Mutating a nanobody against a Rhizoctonia solani protein

The target was the DRBM domain-containing protein of Rhizoctonia solani, possibly a single domain of it: MSRQPDPVMTLNNILQRQGRTNALLWKETSVGPAHDPTWTVTAFIDRVEYGYGTCPRKMDARQEAARKVIFLTWLFRL

The starting nanobody, numbered sequentially like the target, was: EVQLVESGGGLVQAGGSLRLSCVASGIISGSNILAWYRQPPGNERDWVATIFRERTKYADSVKGRFTVSRDNAKNTLYLQMNSLEPEDTATYYCWDYNNKIWGQGTLVTVSS

In silico complex, binder last:
């Protein structure tokens, strides 16, 4: 059982505090058969790709992408 | 499938310079978050530097002495190390945060 906050919610909160809620966009793509897909979810900030996740489940891929963007906002004070 | 191979390590006297390379067998485009870490003998792996696109960040212990860079045409990440000190002795690893893969490491030994 995880005590970590939802990465997608955390990213949205960071952007909201910066007044940048409209800066975040998601792109979702899948490959493979419908019963066994591989999802890639990519996060863009102001049209620049900042992170992606690749997972069998779309929400897991989105969470992975969000974690990478949060790391970048923290490291580079975006 | 991505593999990372570091090179350029060796023995150098204090005050000297070395340039490390990390060559990728797969795509390491500008959207990848790439980093250098180092593991001093008998110690844990420590962060050294990160590069994302044109942005770089350094650990305080190496700031001003080390420069991380990349050459997209050669699929290569570099670490230029100047003014080396004995405390810089470590195995240096490159890390691709997006693919979650480490290189095998290259040993740097700085003698006094």
């Amino acid at each position: 059982m995880s005590r970590q906050p939802d990465p997608v919610m955390t990213l949205n909160n960071i952007l909201q505090r910066q007044g940048r809620t409209n800066a975040l966009l998601w792109k979702e793509t899948s490959v493979g058969p419908a019963h066994d897909p591989t999802w890639t979810v990519t996060a863009f900030i102001d049209r620049v790709e900042y992170g992606y996740g690749t997972c069998p489940r779309k929400m897991d891929a989105r969470q992975e992408a969000a974690r990478k963007v949060i790391f970048l906002t923290w490291l580079f004070r975006l | 499938e991505v593999q990372l191979v570091e090179s350029g390590g060796g023995l150098v006297q204090a005050g000297g310079s070395l340039r490390l390379s990390c060559v990728a067998s797969g795509i390491i485009s500008g959207s990848n978050i790439l980093a250098w870490y180092r593991q001093p003998p008998g110690n844990e792996r420590d962060w050294v530097a990160t590069i994302f696109r044109e942005r770089t960040k350094y650990a305080d212990s190496v700031k001003g002495r080390f420069t991380v860079s990349r050459d997209n045409a050669k699929n290569t990440l570099y670490l230029q190390m100047n003014s080396l000190e004995p405390e810089d002795t470590a195995t240096y690893y490159c890390w691709d945060y997006n693919n979650k893969i480490w290189g095998q490491g290259t040993l740097v030994t700085v003698s006094s």

Nothing was measured; every structure and outcome here is a computed prediction.

From what the model said, N32Q in the nanobody's CDR1 likely had no effect on binding. N32 only grazed the target's Y52, and the longer glutamine found no lasting partner, so the starting design remained the parent sequence.

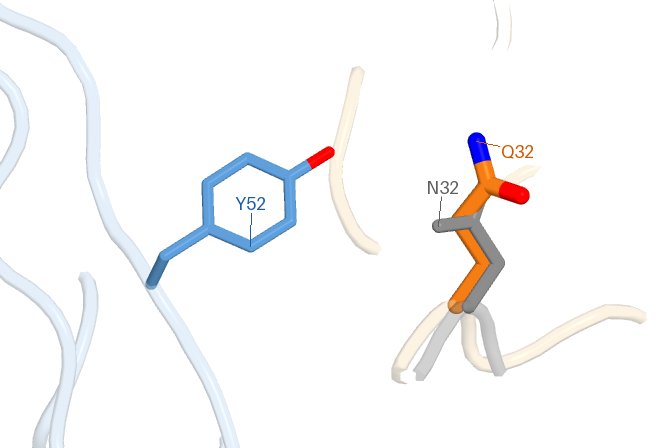
N32Q beside target Y52, with the old side chain gray, the new one orange and target residues blue. In every panel, a dashed line is a polar contact in that particular model; the discussion ignores those that don't recur across predictions.

Introduced into CDR2, R55T compromised the predicted affinity. R55 had lain against the target's F76 and L78, and the mutant could not be placed reliably. Arginine's long hydrocarbon stem can cover greasy residues that threonine may be too short to reach.

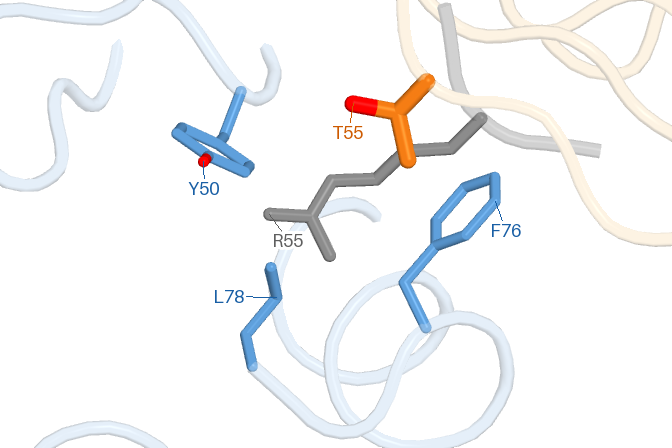
R55T with target Y50, F76 and L78.

Against the target, a design combining F52I in CDR2 with Y97S and K100R in CDR3 was predicted to perform worse than the parent sequence. F52 had touched the target's Y50, L72 and F76, Y97 had met F71, and K100 had brushed E64. No dependable complex emerged. Losing aromatic rings was a plausible cause, but no single mutation could be blamed.

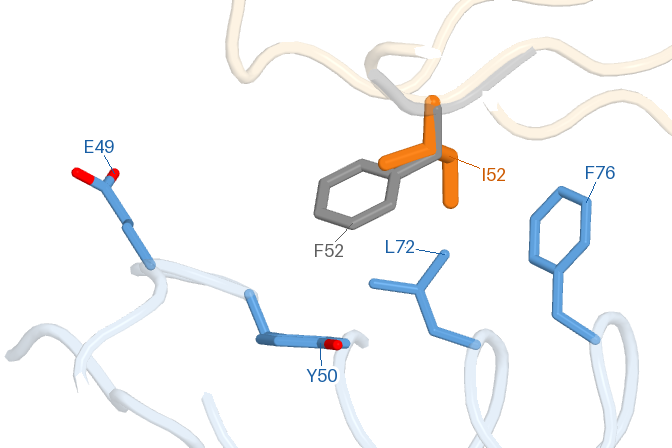
F52I, laid onto the parent's pose, with target E49, Y50, L72 and F76.

According to the model, K100L likely enhanced binding. Leucine gave up lysine's faint contact with the target's E64 and made no stable one itself, while neighboring N99 gained a hydrogen bond to the target's Y52. The benefit may therefore have been indirect. K100L entered the parent sequence.

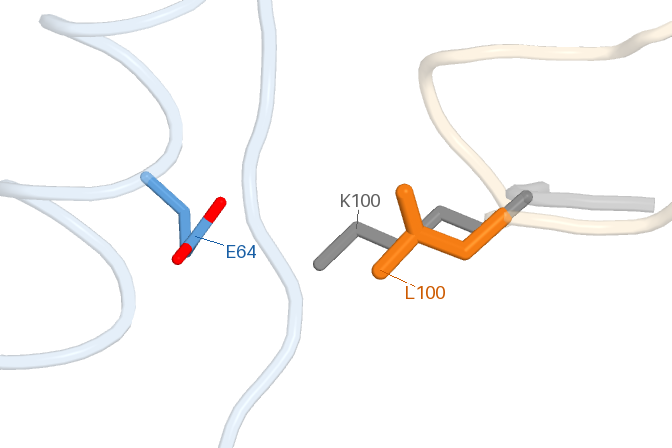
K100L near target E64.

Placed in CDR1, S29K improved the predicted affinity and was also kept. Serine had no regular partner, whereas the long, positively charged lysine formed a salt bridge with the target's E49 and leaned against Y52, both on a strand.

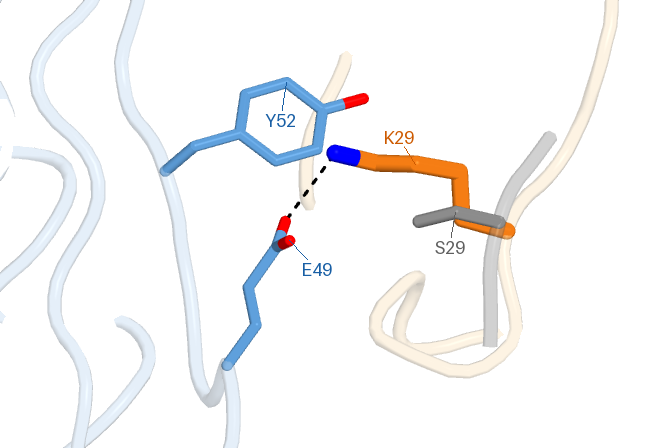
S29K with target E49 and Y52.

The F52W design outperformed the parent sequence in the prediction. Tryptophan retained phenylalanine's contacts with the target's Y50, L72 and F76, extended to L78, and hydrogen-bonded to the Y50 backbone. Its larger ring system, with an NH donor, seemed to suit a greasy patch bordered by a strand. The parent sequence now carried S29K, F52W and K100L.

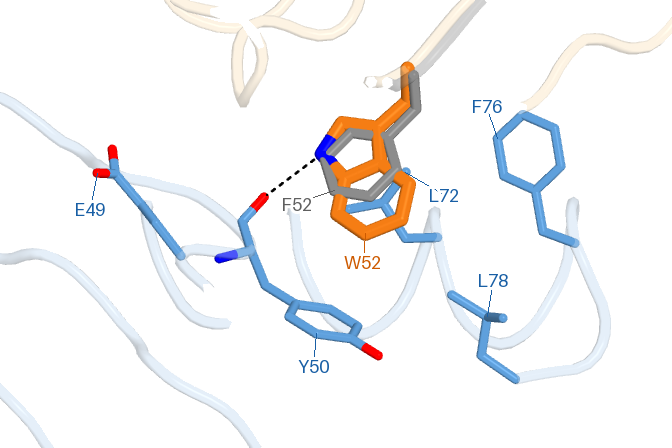
F52W with target Y50, L72, F76 and L78.

By the model's account, N99Q likely left binding unchanged. In this parent, N99 only skimmed the target's Y52, and glutamine, the same amide on a longer arm, did likewise. It was not retained.

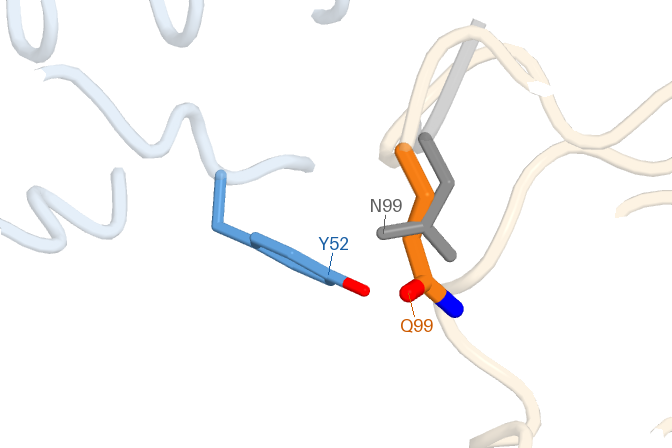
N99Q beside target Y52.

Introduced into the binder, Y97E severely compromised the predicted affinity. Tyrosine had rested on K68 and F71 of the target's helix, while glutamate merely grazed K68, despite their opposite charges. The binder's K29 and N32 also stopped pressing against the target's Y52, suggesting that the disturbance spread to CDR1.

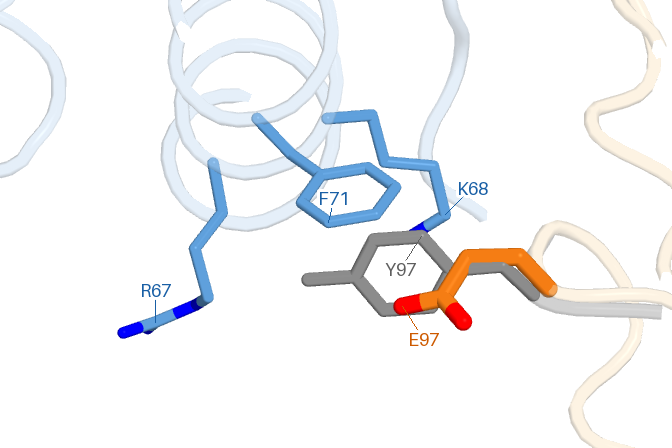
Y97E with target R67, K68 and F71.

The Y97S design was likewise predicted to perform far worse than the parent sequence. Serine hardly reached K68, lost F71, and loosened the same CDR1 contacts. Since a neutral and an acidic replacement behaved alike, the likely problem in this parent was lost packing rather than charge.

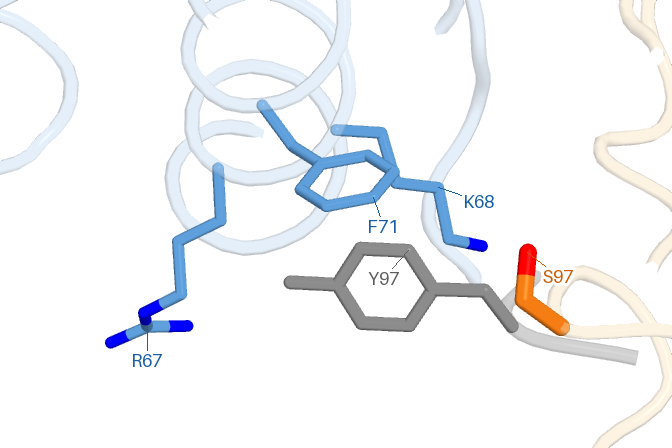
Y97S with target R67, K68 and F71.

From what the model said, I33L in CDR1 likely diminished binding greatly. Isoleucine had sat against the target's K68, F71 and L72. Leucine exchanged K68 for L75 and F76, and the binder's N98 gained a backbone hydrogen bond to K68. However, N32 lost its hold on the target's Y52, and W52 its hydrogen bond to Y50. Moving a side-chain branch apparently unsettled the surrounding fit.

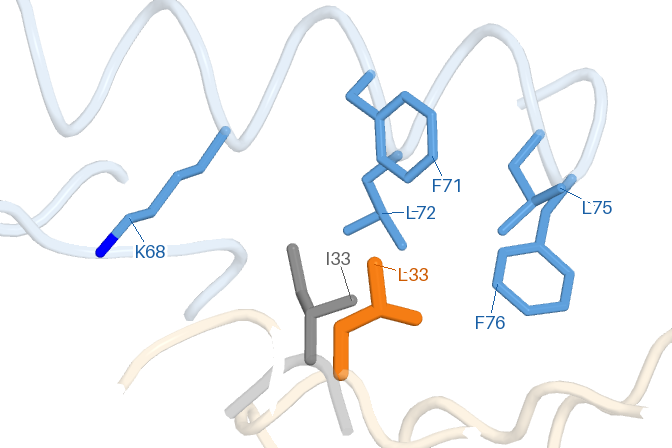
I33L with target K68, F71, L72, L75 and F76.

At the same position, I33D sharply lowered the predicted affinity. Isoleucine's helix contacts gave way to a complex the model could not settle. Burying a carboxylate against F71 and L72 would be costly, since neither could replace the water it shed.

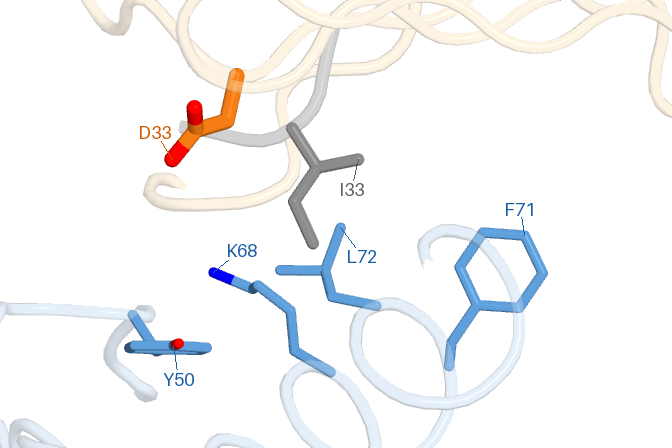
I33D with target K68, F71 and L72.

The S31Y design fell below the parent sequence in the prediction. In CDR1, serine had touched and hydrogen-bonded to the target's E49. Tyrosine lay against E49 and Y52 without that bond, while K29 lost its salt bridge and Y52 contact, and N32 its hydrogen bond to Y52. The ring may have crowded its neighbors.

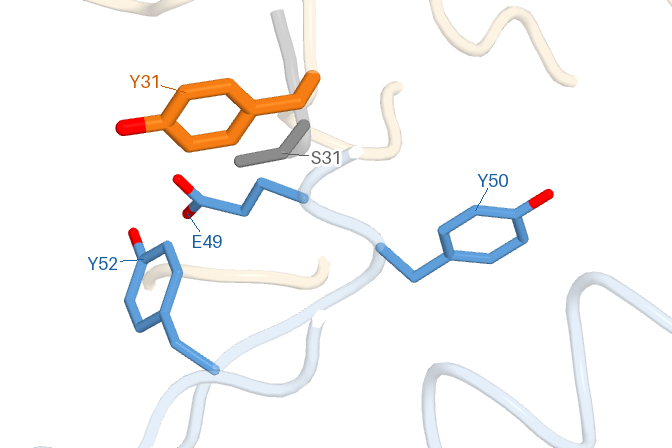
S31Y with target E49, Y50 and Y52.

According to the model, N32W likely made little difference to binding. Tryptophan preserved asparagine's hydrogen bond to the target's Y52 but not its packing, and K29 let go of E49 and Y52. The contacts did not explain why these losses were tolerated. The parent sequence stayed unchanged.

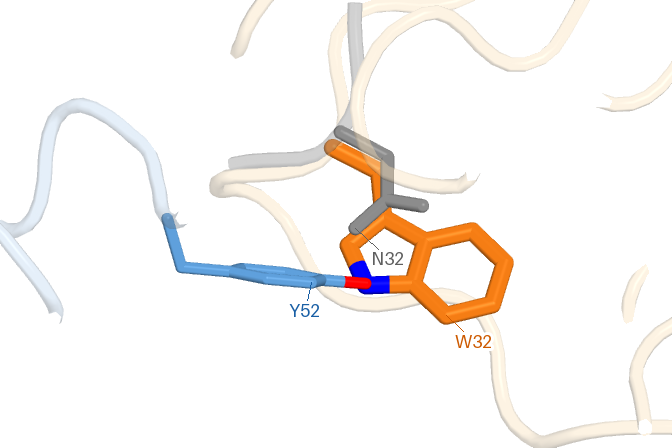
N32W beside target Y52.

Introduced into CDR2, W52M badly compromised the predicted affinity, and no trustworthy placement was found. Methionine is hydrophobic, but lacks the broad face that had covered the target's Y50, L72, F76 and L78, and cannot donate the hydrogen bond to Y50. The position seemed to need an aromatic ring.

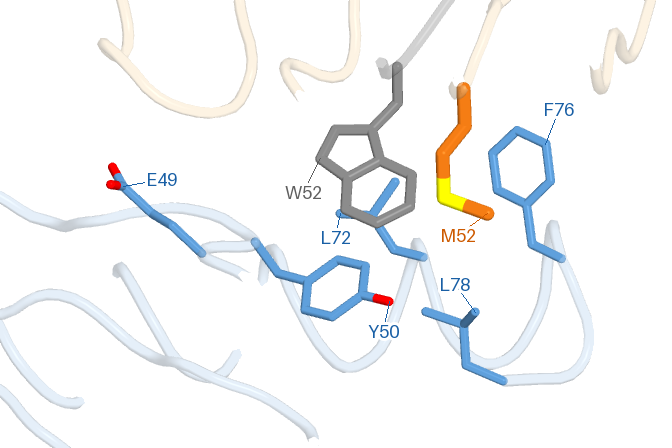
W52M with target Y50, L72, F76 and L78.

Against the target, the I33M design was predicted to fare far worse than the parent sequence. Methionine kept F71 and L72 but lost K68, and the binder's K29 and N32 came away from the target's Y52. Hydrophobicity alone appeared insufficient; isoleucine's stiffer, beta-branched shape may have held CDR1 in position.

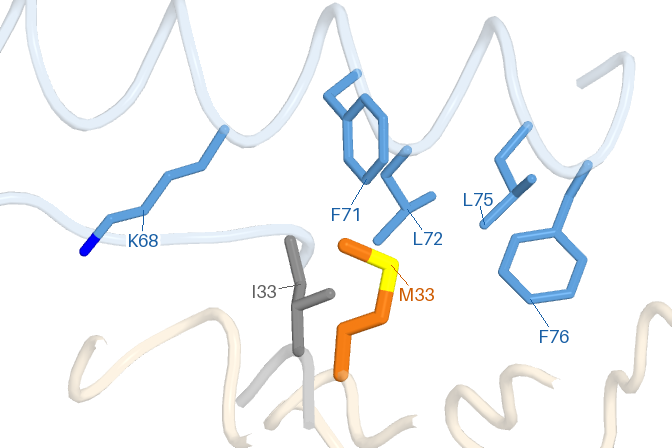
I33M with target K68, F71 and L72.

By the model's account, S31D, R55P and Y97M together likely weakened binding greatly, leaving the complex uncertain. The original residues had engaged the target's E49, F76 and L78, and K68 and F71, respectively. Aspartate could repel E49, proline could distort CDR2, and methionine removed a ring, but their effects could not be separated.

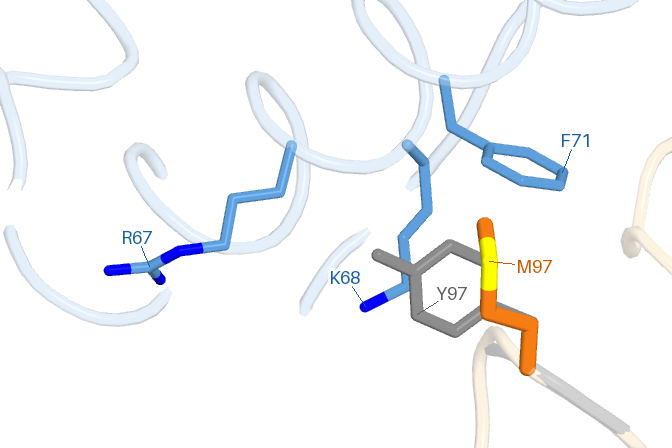
Y97M, laid onto the parent's pose, with target R67, K68 and F71.

Introduced together, G30I in CDR1 and Y97E and N99Q in CDR3 improved the predicted affinity, and all three joined the parent sequence. Like glycine, I30 made no lasting target contact. E97 kept tyrosine's contact with F71 and formed a backbone hydrogen bond to K68, while Q99 settled against the target's Y52, which asparagine had only skimmed.

Elsewhere, the binder's S31 reached Y52, N32 hydrogen-bonded to the Y50 backbone, and W52 reached V48. K29 lost E49 and Y52, and S31 lost its hydrogen bond to E49. Alone, Y97E had been very damaging and N99Q neutral, so the gain seemed to depend on context. G30I may have stiffened CDR1, but it was never tested alone.

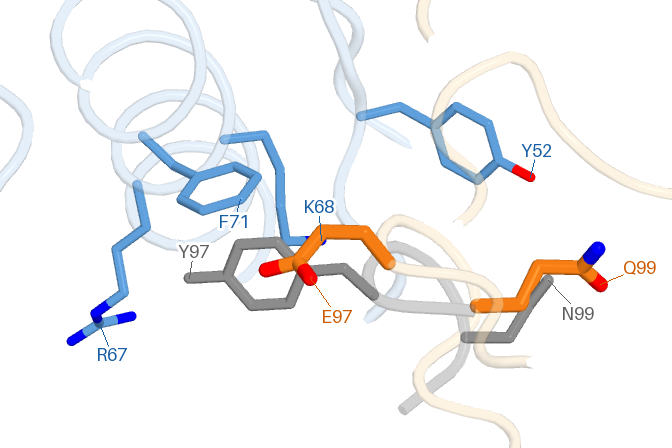
Y97E and N99Q with target Y52, K68 and F71.

In this new background, the I33L design was predicted to perform worse than the parent sequence. Isoleucine had touched only the target's L72, and leucine added F71. The binder's E97 shifted from F71 to K68, and N98 met G51. Leucine may have displaced E97, and again its added contacts brought no benefit.

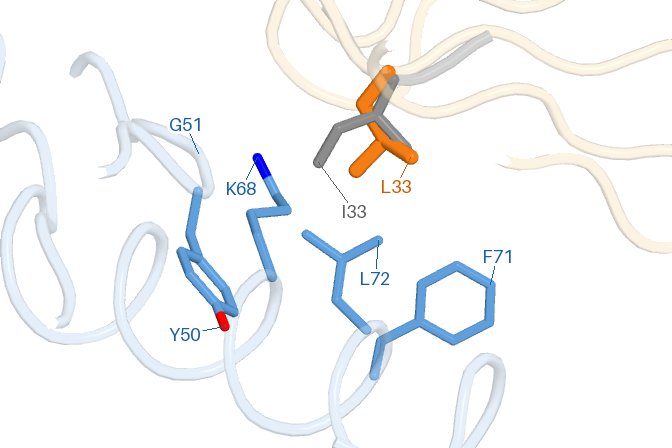
I33L with target G51, K68, F71 and L72.

The best design carried S29K, G30I, F52W, Y97E, N99Q and K100L, and had a confidently modelled interface. It was predicted to bind far better than the starting nanobody: EVQLVESGGGLVQAGGSLRLSCVASGIIKISNILAWYRQPPGNERDWVATIWRERTKYADSVKGRFTVSRDNAKNTLYLQMNSLEPEDTATYYCWDENQLIWGQGTLVTVSS

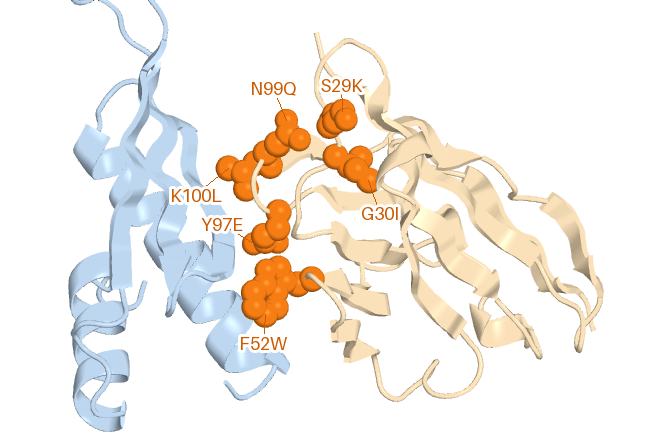
The final complex, with the target pale blue, the binder pale orange and mutated side chains as orange spheres.

Overall, the predictions favored covering the target's hydrophobic patch while hydrogen-bonding to the adjacent strand. A large aromatic at binder position 52, best of all tryptophan, did both, spanning V48, Y50, L72, F76 and L78. Position 33 favored isoleucine against L72, and position 55 a long arginine against F76. The binder's W47, T50 and K57 covered L75 and R53 met V48, though none was varied.

Along the strand, the favored design used the binder's small S31 and amide-bearing N32, N98 and Q99 to engage the target's Y50 and Y52; the salt bridge to E49 was dispensable. Position 97 favored contact with F71, through tyrosine or, only alongside G30I and N99Q, glutamate. Position 100 favored leucine over lysine, without steady target contact. The predictions argued against leucine, methionine or aspartate at 33, tyrosine at 31, methionine at 52, threonine at 55, and serine or glutamate introduced alone at 97.